Minibinder variants against the sulfur carrier TusA

The target was tRNA 2-thiouridine synthesizing protein A (TusA) from Pseudomonadota, a small sulfur-transfer protein. Its site consisted of two helices and a neighbouring loop.

Target sequence: MADQTLNAQGLNCPLPILRAKKALKGMSAGQILEVQATDPGSVADFAAFCNQTGNELLASTTEGDLYKFEIKKK

Starting minibinder, 83 residues: SHAFLLRLARNPGMSAKEFKRIAARGLSYLLPMSLFAMVRAIKEIMAEFRRNLDEAGQSKKIKKRLPQLLSQVLMILIIKNPV

Co-folded model of the target and the binder:
Amino acid sequence: MADQTLNAQGLNCPLPILRAKKALKGMSAGQILEVQATDPGSVADFAAFCNQTGNELLASTTEGDLYKFEIKKK
Amino acid sequence: SHAFLLRLARNPGMSAKEFKRIAARGLSYLLPMSLFAMVRAIKEIMAEFRRNLDEAGQSKKIKKRLPQLLSQVLMILIIKNPV
């Protein structure tokens, strides 16, 4: 299960990324953040964010208009 | 407000490379900000830029494309932020 959940629904890119960076900054290595977003641009943004920061993107799922990401803090 | 944002909104024919260069220079002041301050600043920047596009009478295509370019620059600055 995720150690923290971030509700980024209703936020347009790049704000979900900024919120996720803030949340991860307060977390310990190995902890998992779940992010909920509604902007479809978040899929590409979170993939790029994790790739560039070294945090691990464990899951990227879509259920209707809801995008969920699971990110493991490096 | 930000003069470079008005310049970007009024010049839709600018290359993506030139757009991002101007945006990155004009937004570099964000780099030392706390993440809280960046949230406020980004909301204001995106809102201002969208207003500029509307006031310039830009097409639907331009009003979709240019904010995406600006968002890409902002994401890079977010990643680079040391705080």

On the target, the loop held N12, C13 and P14. One helix presented the hydrophobic L15, I17 and L18 beside the basic R19, K21, K22 and K25, and the other presented G41, A44, D45, A48, F49, Q52 and T53. The binder faced this surface with helix 3, helix 4 and its C-terminal tail. Every structure and outcome here was computed, and none rests on a binding measurement. Each mutant was made from, and compared with, the working design, meaning the best design up to that point.

1. Q68->R was predicted to bind more tightly. The glutamine, on binder helix 4, had no lasting partner on the target, whereas the arginine formed a salt bridge with target D45. Its length and positive charge probably let it engage an acid that glutamine left unused. The swap entered the working design.

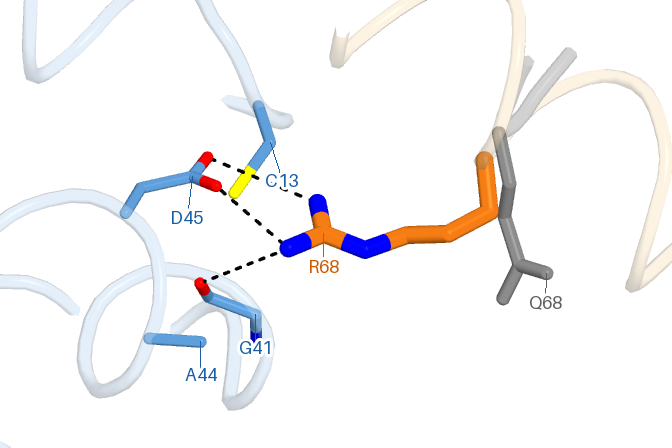
Q68->R, with the old side chain in gray, the new one in orange, and target C13, G41, A44 and D45 in blue. These views use one predicted model apiece and draw its polar contacts as dashes; the text counts only contacts that most of the models share.

2. M75->H came out far behind in the prediction. The methionine, on helix 4, had rested against target I17 and D45, and with histidine the binder could not be placed reliably. There were thus no new contacts to interpret, but a rigid, polar ring was plausibly a poor substitute for a flexible hydrophobic chain.

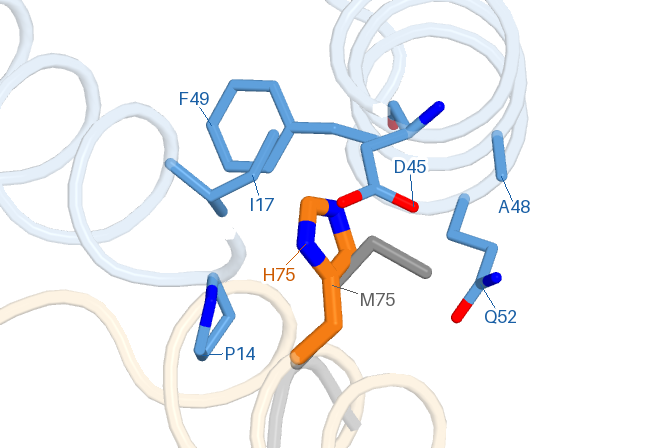
M75->H laid onto the earlier design's pose, near target P14, I17, D45 and F49.

3. M75->Y was predicted to impair binding severely. Again no dependable binding mode replaced the one in which methionine met target I17 and D45. Together with the histidine result, this suggested that the space between the target's helices did not readily accept a ring here. Binder M75 stayed.

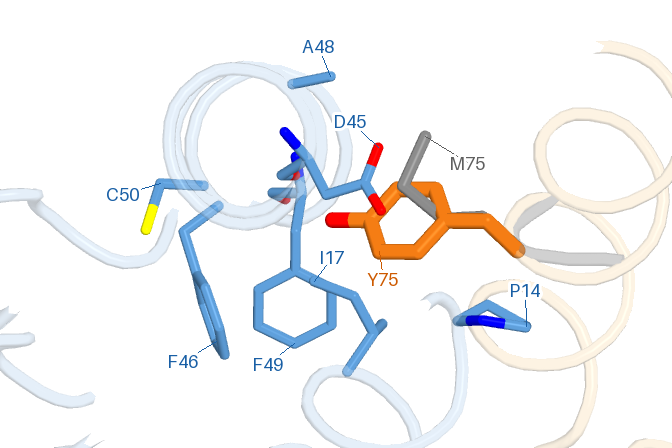
M75->Y overlaid on the earlier design's pose, among target I17, D45, A48 and F49.

4. V39->E was predicted to stabilize the complex greatly. The valine, on helix 3, had touched only target L18. Glutamate kept that contact, lay along target R19 and formed salt bridges with target R19 and K22. Nearby, binder L35 shifted from target L18 to K21, binder S71 settled against target C13, and binder K43 came close to the similarly charged target R19. A longer, acidic side chain seemed well suited to this basic edge, although the mutant did not separate the effect of charge from that of reach. The swap was carried forward.

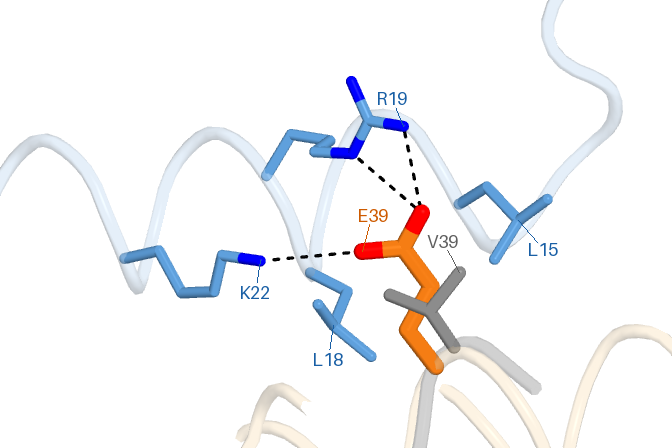
V39->E beside target L15, L18, R19 and K22.

5. With I78->K, the design was predicted to bind far more weakly. The isoleucine, on helix 4, had nestled among target P14, I17, L18 and K21, with a backbone hydrogen bond to that lysine. The mutant gave no trustworthy arrangement of the complex. Burying a positive charge in a hydrophobic patch, next to another positive charge, was the likely cost.

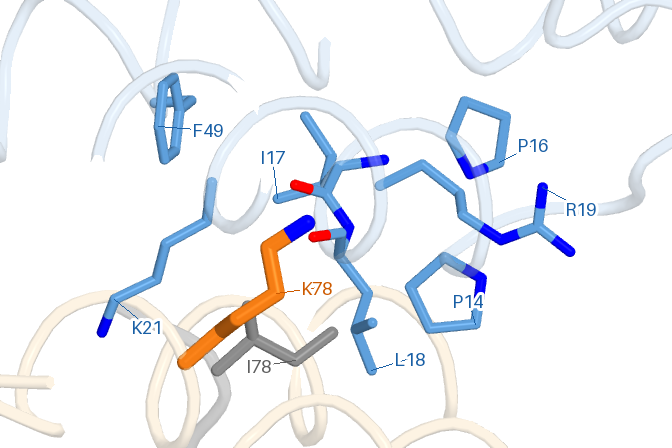
I78->K laid onto the earlier design's pose, with target P14, I17, L18 and K21.

6. M75->I left predicted binding about the same. Isoleucine preserved the contacts with target I17 and D45 and added target P14, which binder S71 now also touched. Unlike the two rings, an aliphatic replacement was tolerated, but the added contacts brought no clear benefit and the working design kept methionine.

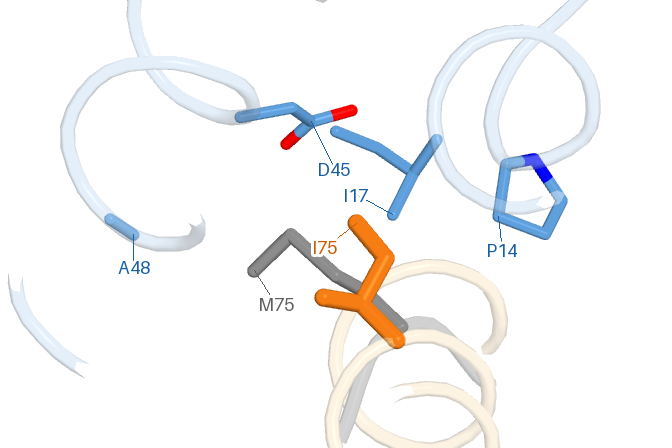
M75->I with target P14, I17, D45 and A48.

7. I78->L came out behind in the prediction. Leucine still met target P14, I17 and L18 and kept the backbone hydrogen bond to target K21, but it no longer leaned on that lysine. Binder I79 also lost its backbone hydrogen bond to target K21. Since the two side chains are hydrophobic isomers, the position of the branch probably mattered.

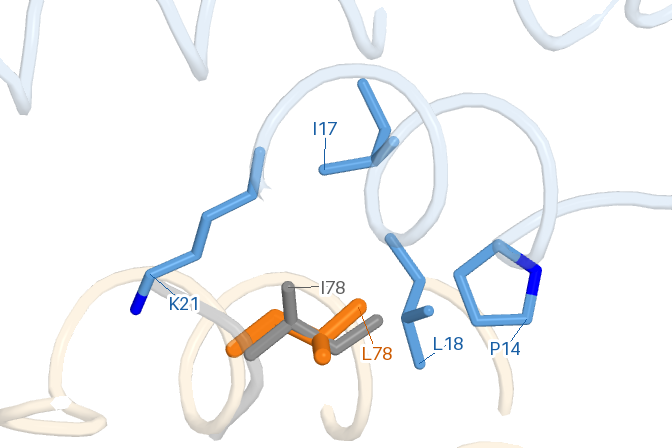
I78->L among target P14, I17, L18 and K21.

8. K80->Q made no appreciable difference to the prediction. Both side chains at this helix 4 position only grazed target K21, which may be why removing the positive charge offered nothing. The swap was not kept.

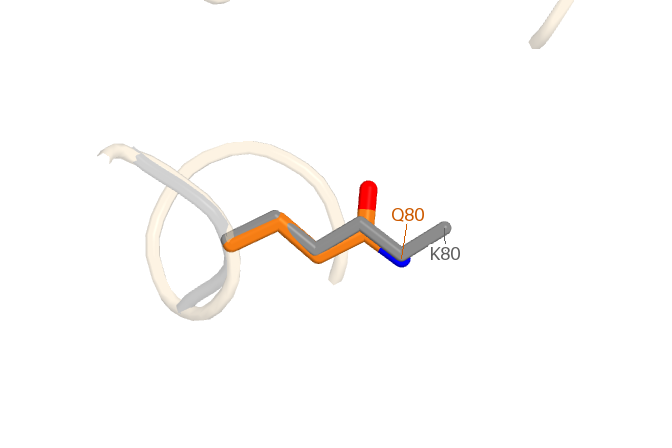
K80->Q, with no target residue near enough to be drawn.

9. S71->D/I79->F was predicted to destabilize the complex greatly. On helix 4, the serine had hydrogen-bonded to the backbone of target C13. Aspartate touched target C13 and P14 without that bond and brought a negative charge near target D45. Further along, phenylalanine kept the isoleucine's contacts with target F49 and Q52 but lost target T53 and the backbone hydrogen bond to target K21. Binder I78 also slipped off that lysine's side. Charge repulsion, the missing bonds or the ring's bulk could each have contributed, and neither swap was tested alone.

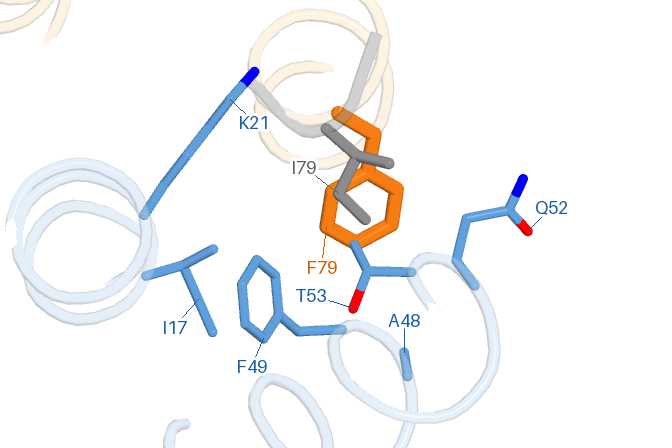
I79->F with target K21, F49, Q52 and T53.

10. L35->W came out level with the working design in the prediction. The leucine, on helix 3, had lain against target K21 and K22. Tryptophan covered target L18, R19 and K22 and hydrogen-bonded to the backbone of that L18. In exchange, binder E39 lost its close fit against target R19 and its salt bridge to target K22, and binder I79 lost its backbone bond to target K21. Gains and losses apparently cancelled, and leucine stayed.

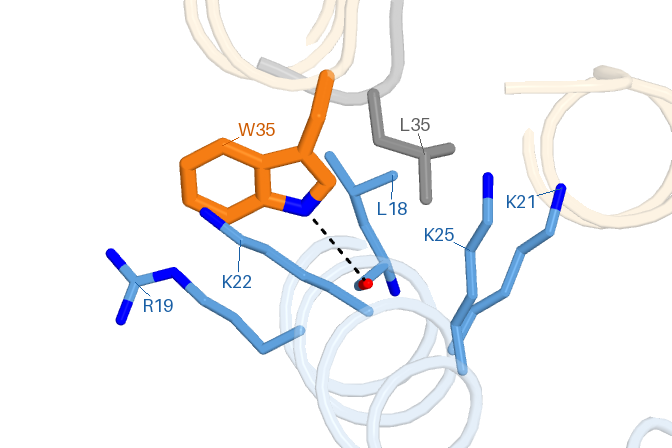
L35->W beside target L18, R19, K21 and K22.

11. L35->Q/E39->D was predicted to bind about as well as the working design. Glutamine touched target L18 and K22, where leucine had touched K21 and K22. The shorter acid retained target L18 and the salt bridge to target R19, but not the bridge to K22. The backbone bond from binder I79 to target K21 also disappeared. The bridge to target K22 thus looked dispensable, at least in this pairing. Neither swap was adopted.

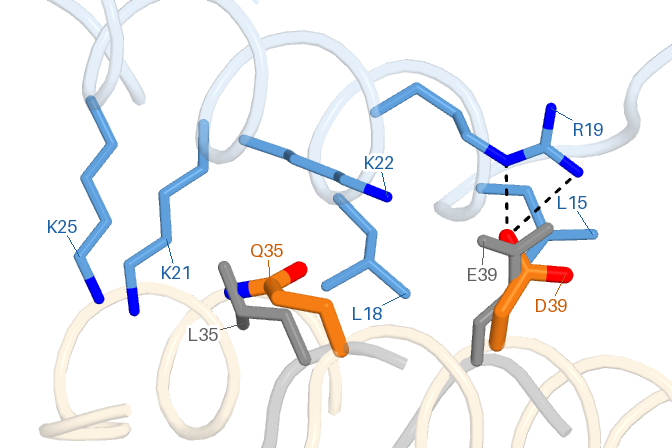
L35->Q/E39->D with target L18, R19, K21 and K22.

12. For A47->K, predicted binding was essentially unchanged. Neither residue at this helix 3 position made persistent contact with the target, so the new charge presumably had nothing to act on. Alanine was retained.

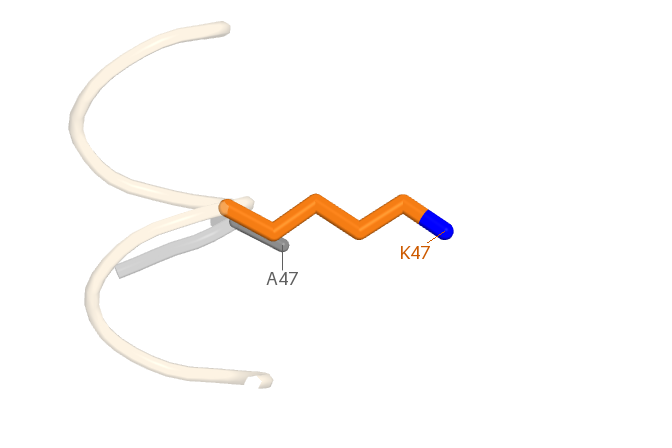
A47->K, with no target residue close enough to appear.

13. I78->W was predicted to bind much more weakly. Tryptophan held on to target L18 and K21, including the backbone hydrogen bond, but gave up target P14 and I17. The disturbance spread to helix 3, where binder L35 lost target K21 and binder E39 lost both target L18 and its salt bridge to K22. The indole was probably too large for the hollow that isoleucine filled.

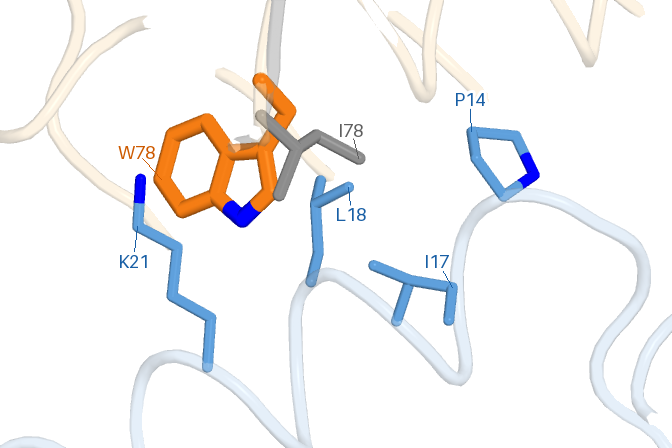
I78->W with target P14, I17, L18 and K21.

14. I76->Q/V83->N was predicted to improve binding. On helix 4, the isoleucine had only brushed target Q52, whereas glutamine hydrogen-bonded to it. In the tail, asparagine made the same backbone hydrogen bond to target K25 as valine had. The new bond to target Q52 was the more visible explanation, but the swaps came together and neither could be credited alone. Both joined the working design.

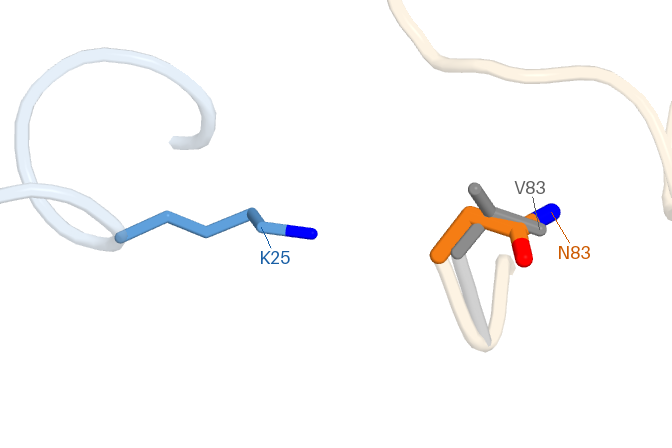
V83->N next to target K25.

15. R50->G neither improved nor impaired predicted binding. The arginine, on helix 3, had made only glancing contact with target N12, and glycine made none that lasted. Little seemed to depend on this side chain, and the working design stayed as it was.

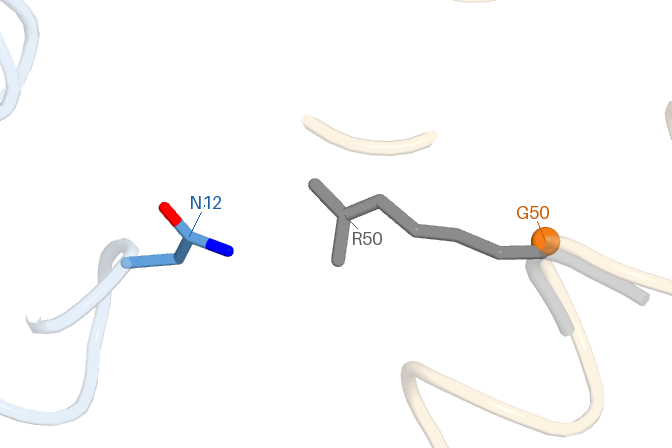
R50->G near target N12.

16. E39->W came out about even in the prediction. Tryptophan gave up the salt bridges to target R19 and K22 and lay on target L15 and L18. Binder L35 gained contact with target L18 as binder M38 lost it, binder K43 was no longer near target R19, and binder I79 lost its backbone bond to target K21. A negative charge was therefore not essential here, and hydrophobic coverage may have made up for the ion pairs. Glutamate was kept.

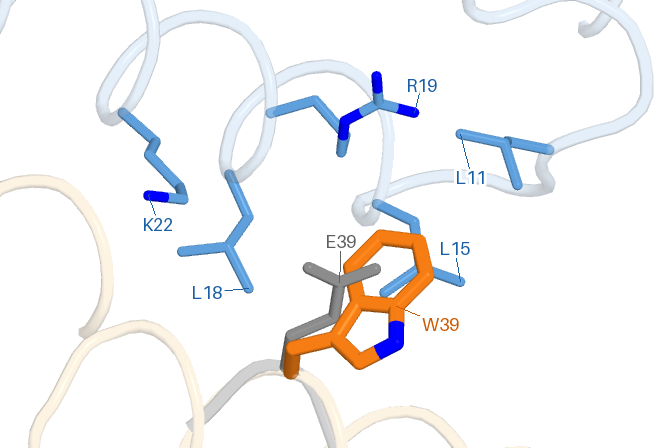
E39->W with target L15, L18, R19 and K22.

17. Q76->N/I79->N was predicted to destabilize the complex. The shorter amide at binder position 76 lost the hydrogen bond to target Q52. Binder N79 bonded to that glutamine instead and still touched target F49 and T53, but lost the backbone bond to target K21, against which binder I78 also ceased to rest. Reduced reach at one position or reduced hydrophobicity at the other could explain the result. Both swaps were dropped.

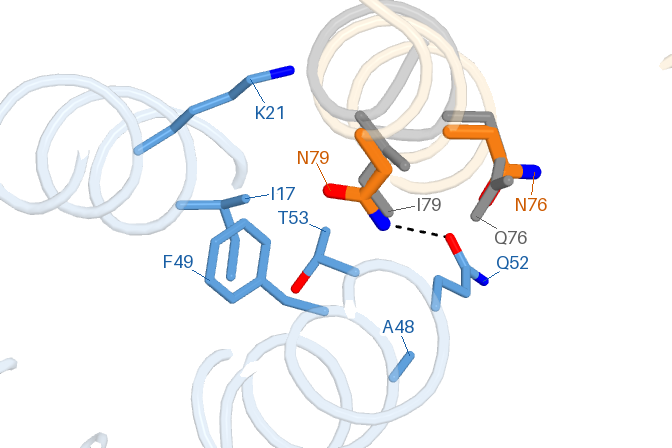
Q76->N/I79->N with target K21, F49, Q52 and T53.

18. K43->S had little effect on predicted binding. The lysine, on helix 3, had rested on target L15 while sitting near the positive target R19. Serine removed that charge but scarcely reached the leucine, so relief of repulsion may have offset the lost contact. The swap was not carried forward.

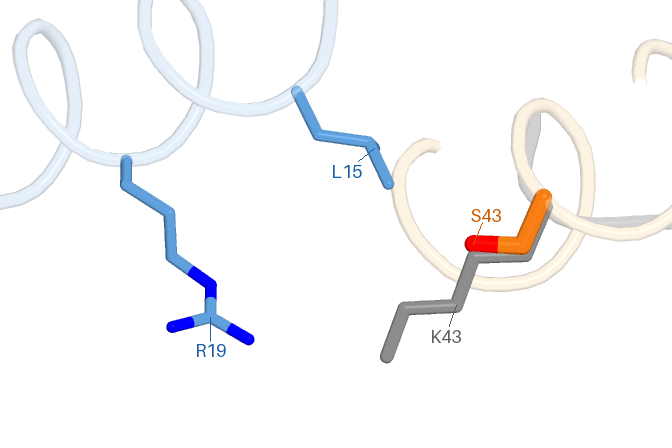
K43->S beside target L15 and R19.

The best design overall carried V39->E/Q68->R/I76->Q/V83->N and was predicted to bind far more tightly than the starting minibinder.

Final sequence: SHAFLLRLARNPGMSAKEFKRIAARGLSYLLPMSLFAMERAIKEIMAEFRRNLDEAGQSKKIKKRLPRLLSQVLMQLIIKNPN

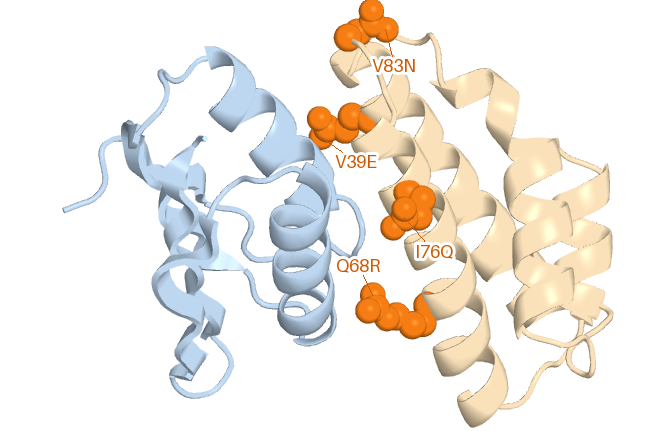
The whole final complex, with the target in pale blue, the binder in pale orange and the side chains that differ from the start as orange spheres.

Against this target, the predictions favored an aliphatic core with polar partners around it. At binder position 78, facing target P14, L18 and K21, isoleucine was preferred: leucine fell behind, and lysine and tryptophan far behind. Binder position 75, against target I17 and D45, accepted methionine or isoleucine but neither ring tried. Binder M38, I42 and L74 completed the hydrophobic cover over target P14, L15 and L18, though they were never varied.

Around that core, the predictions favored arginine at binder position 68, paired with target D45. At binder position 39 they strongly preferred glutamate, paired with target R19 and K22, over valine. Tryptophan served about equally there, as did aspartate alongside binder Q35. Binder Q76, bonded to target Q52, was favored together with N83, and backbone hydrogen bonds tied the end of helix 4 and the tail to target K21 and K25. The paired swaps argued, less directly, for keeping binder S71 on the backbone of target C13 and binder I79 against target F49 and T53, and for avoiding an acid near target D45. Binder positions 35, 43, 47, 50 and 80 tolerated the swaps tried without predicted gain. The clearest things to avoid were rings and buried charge in the core.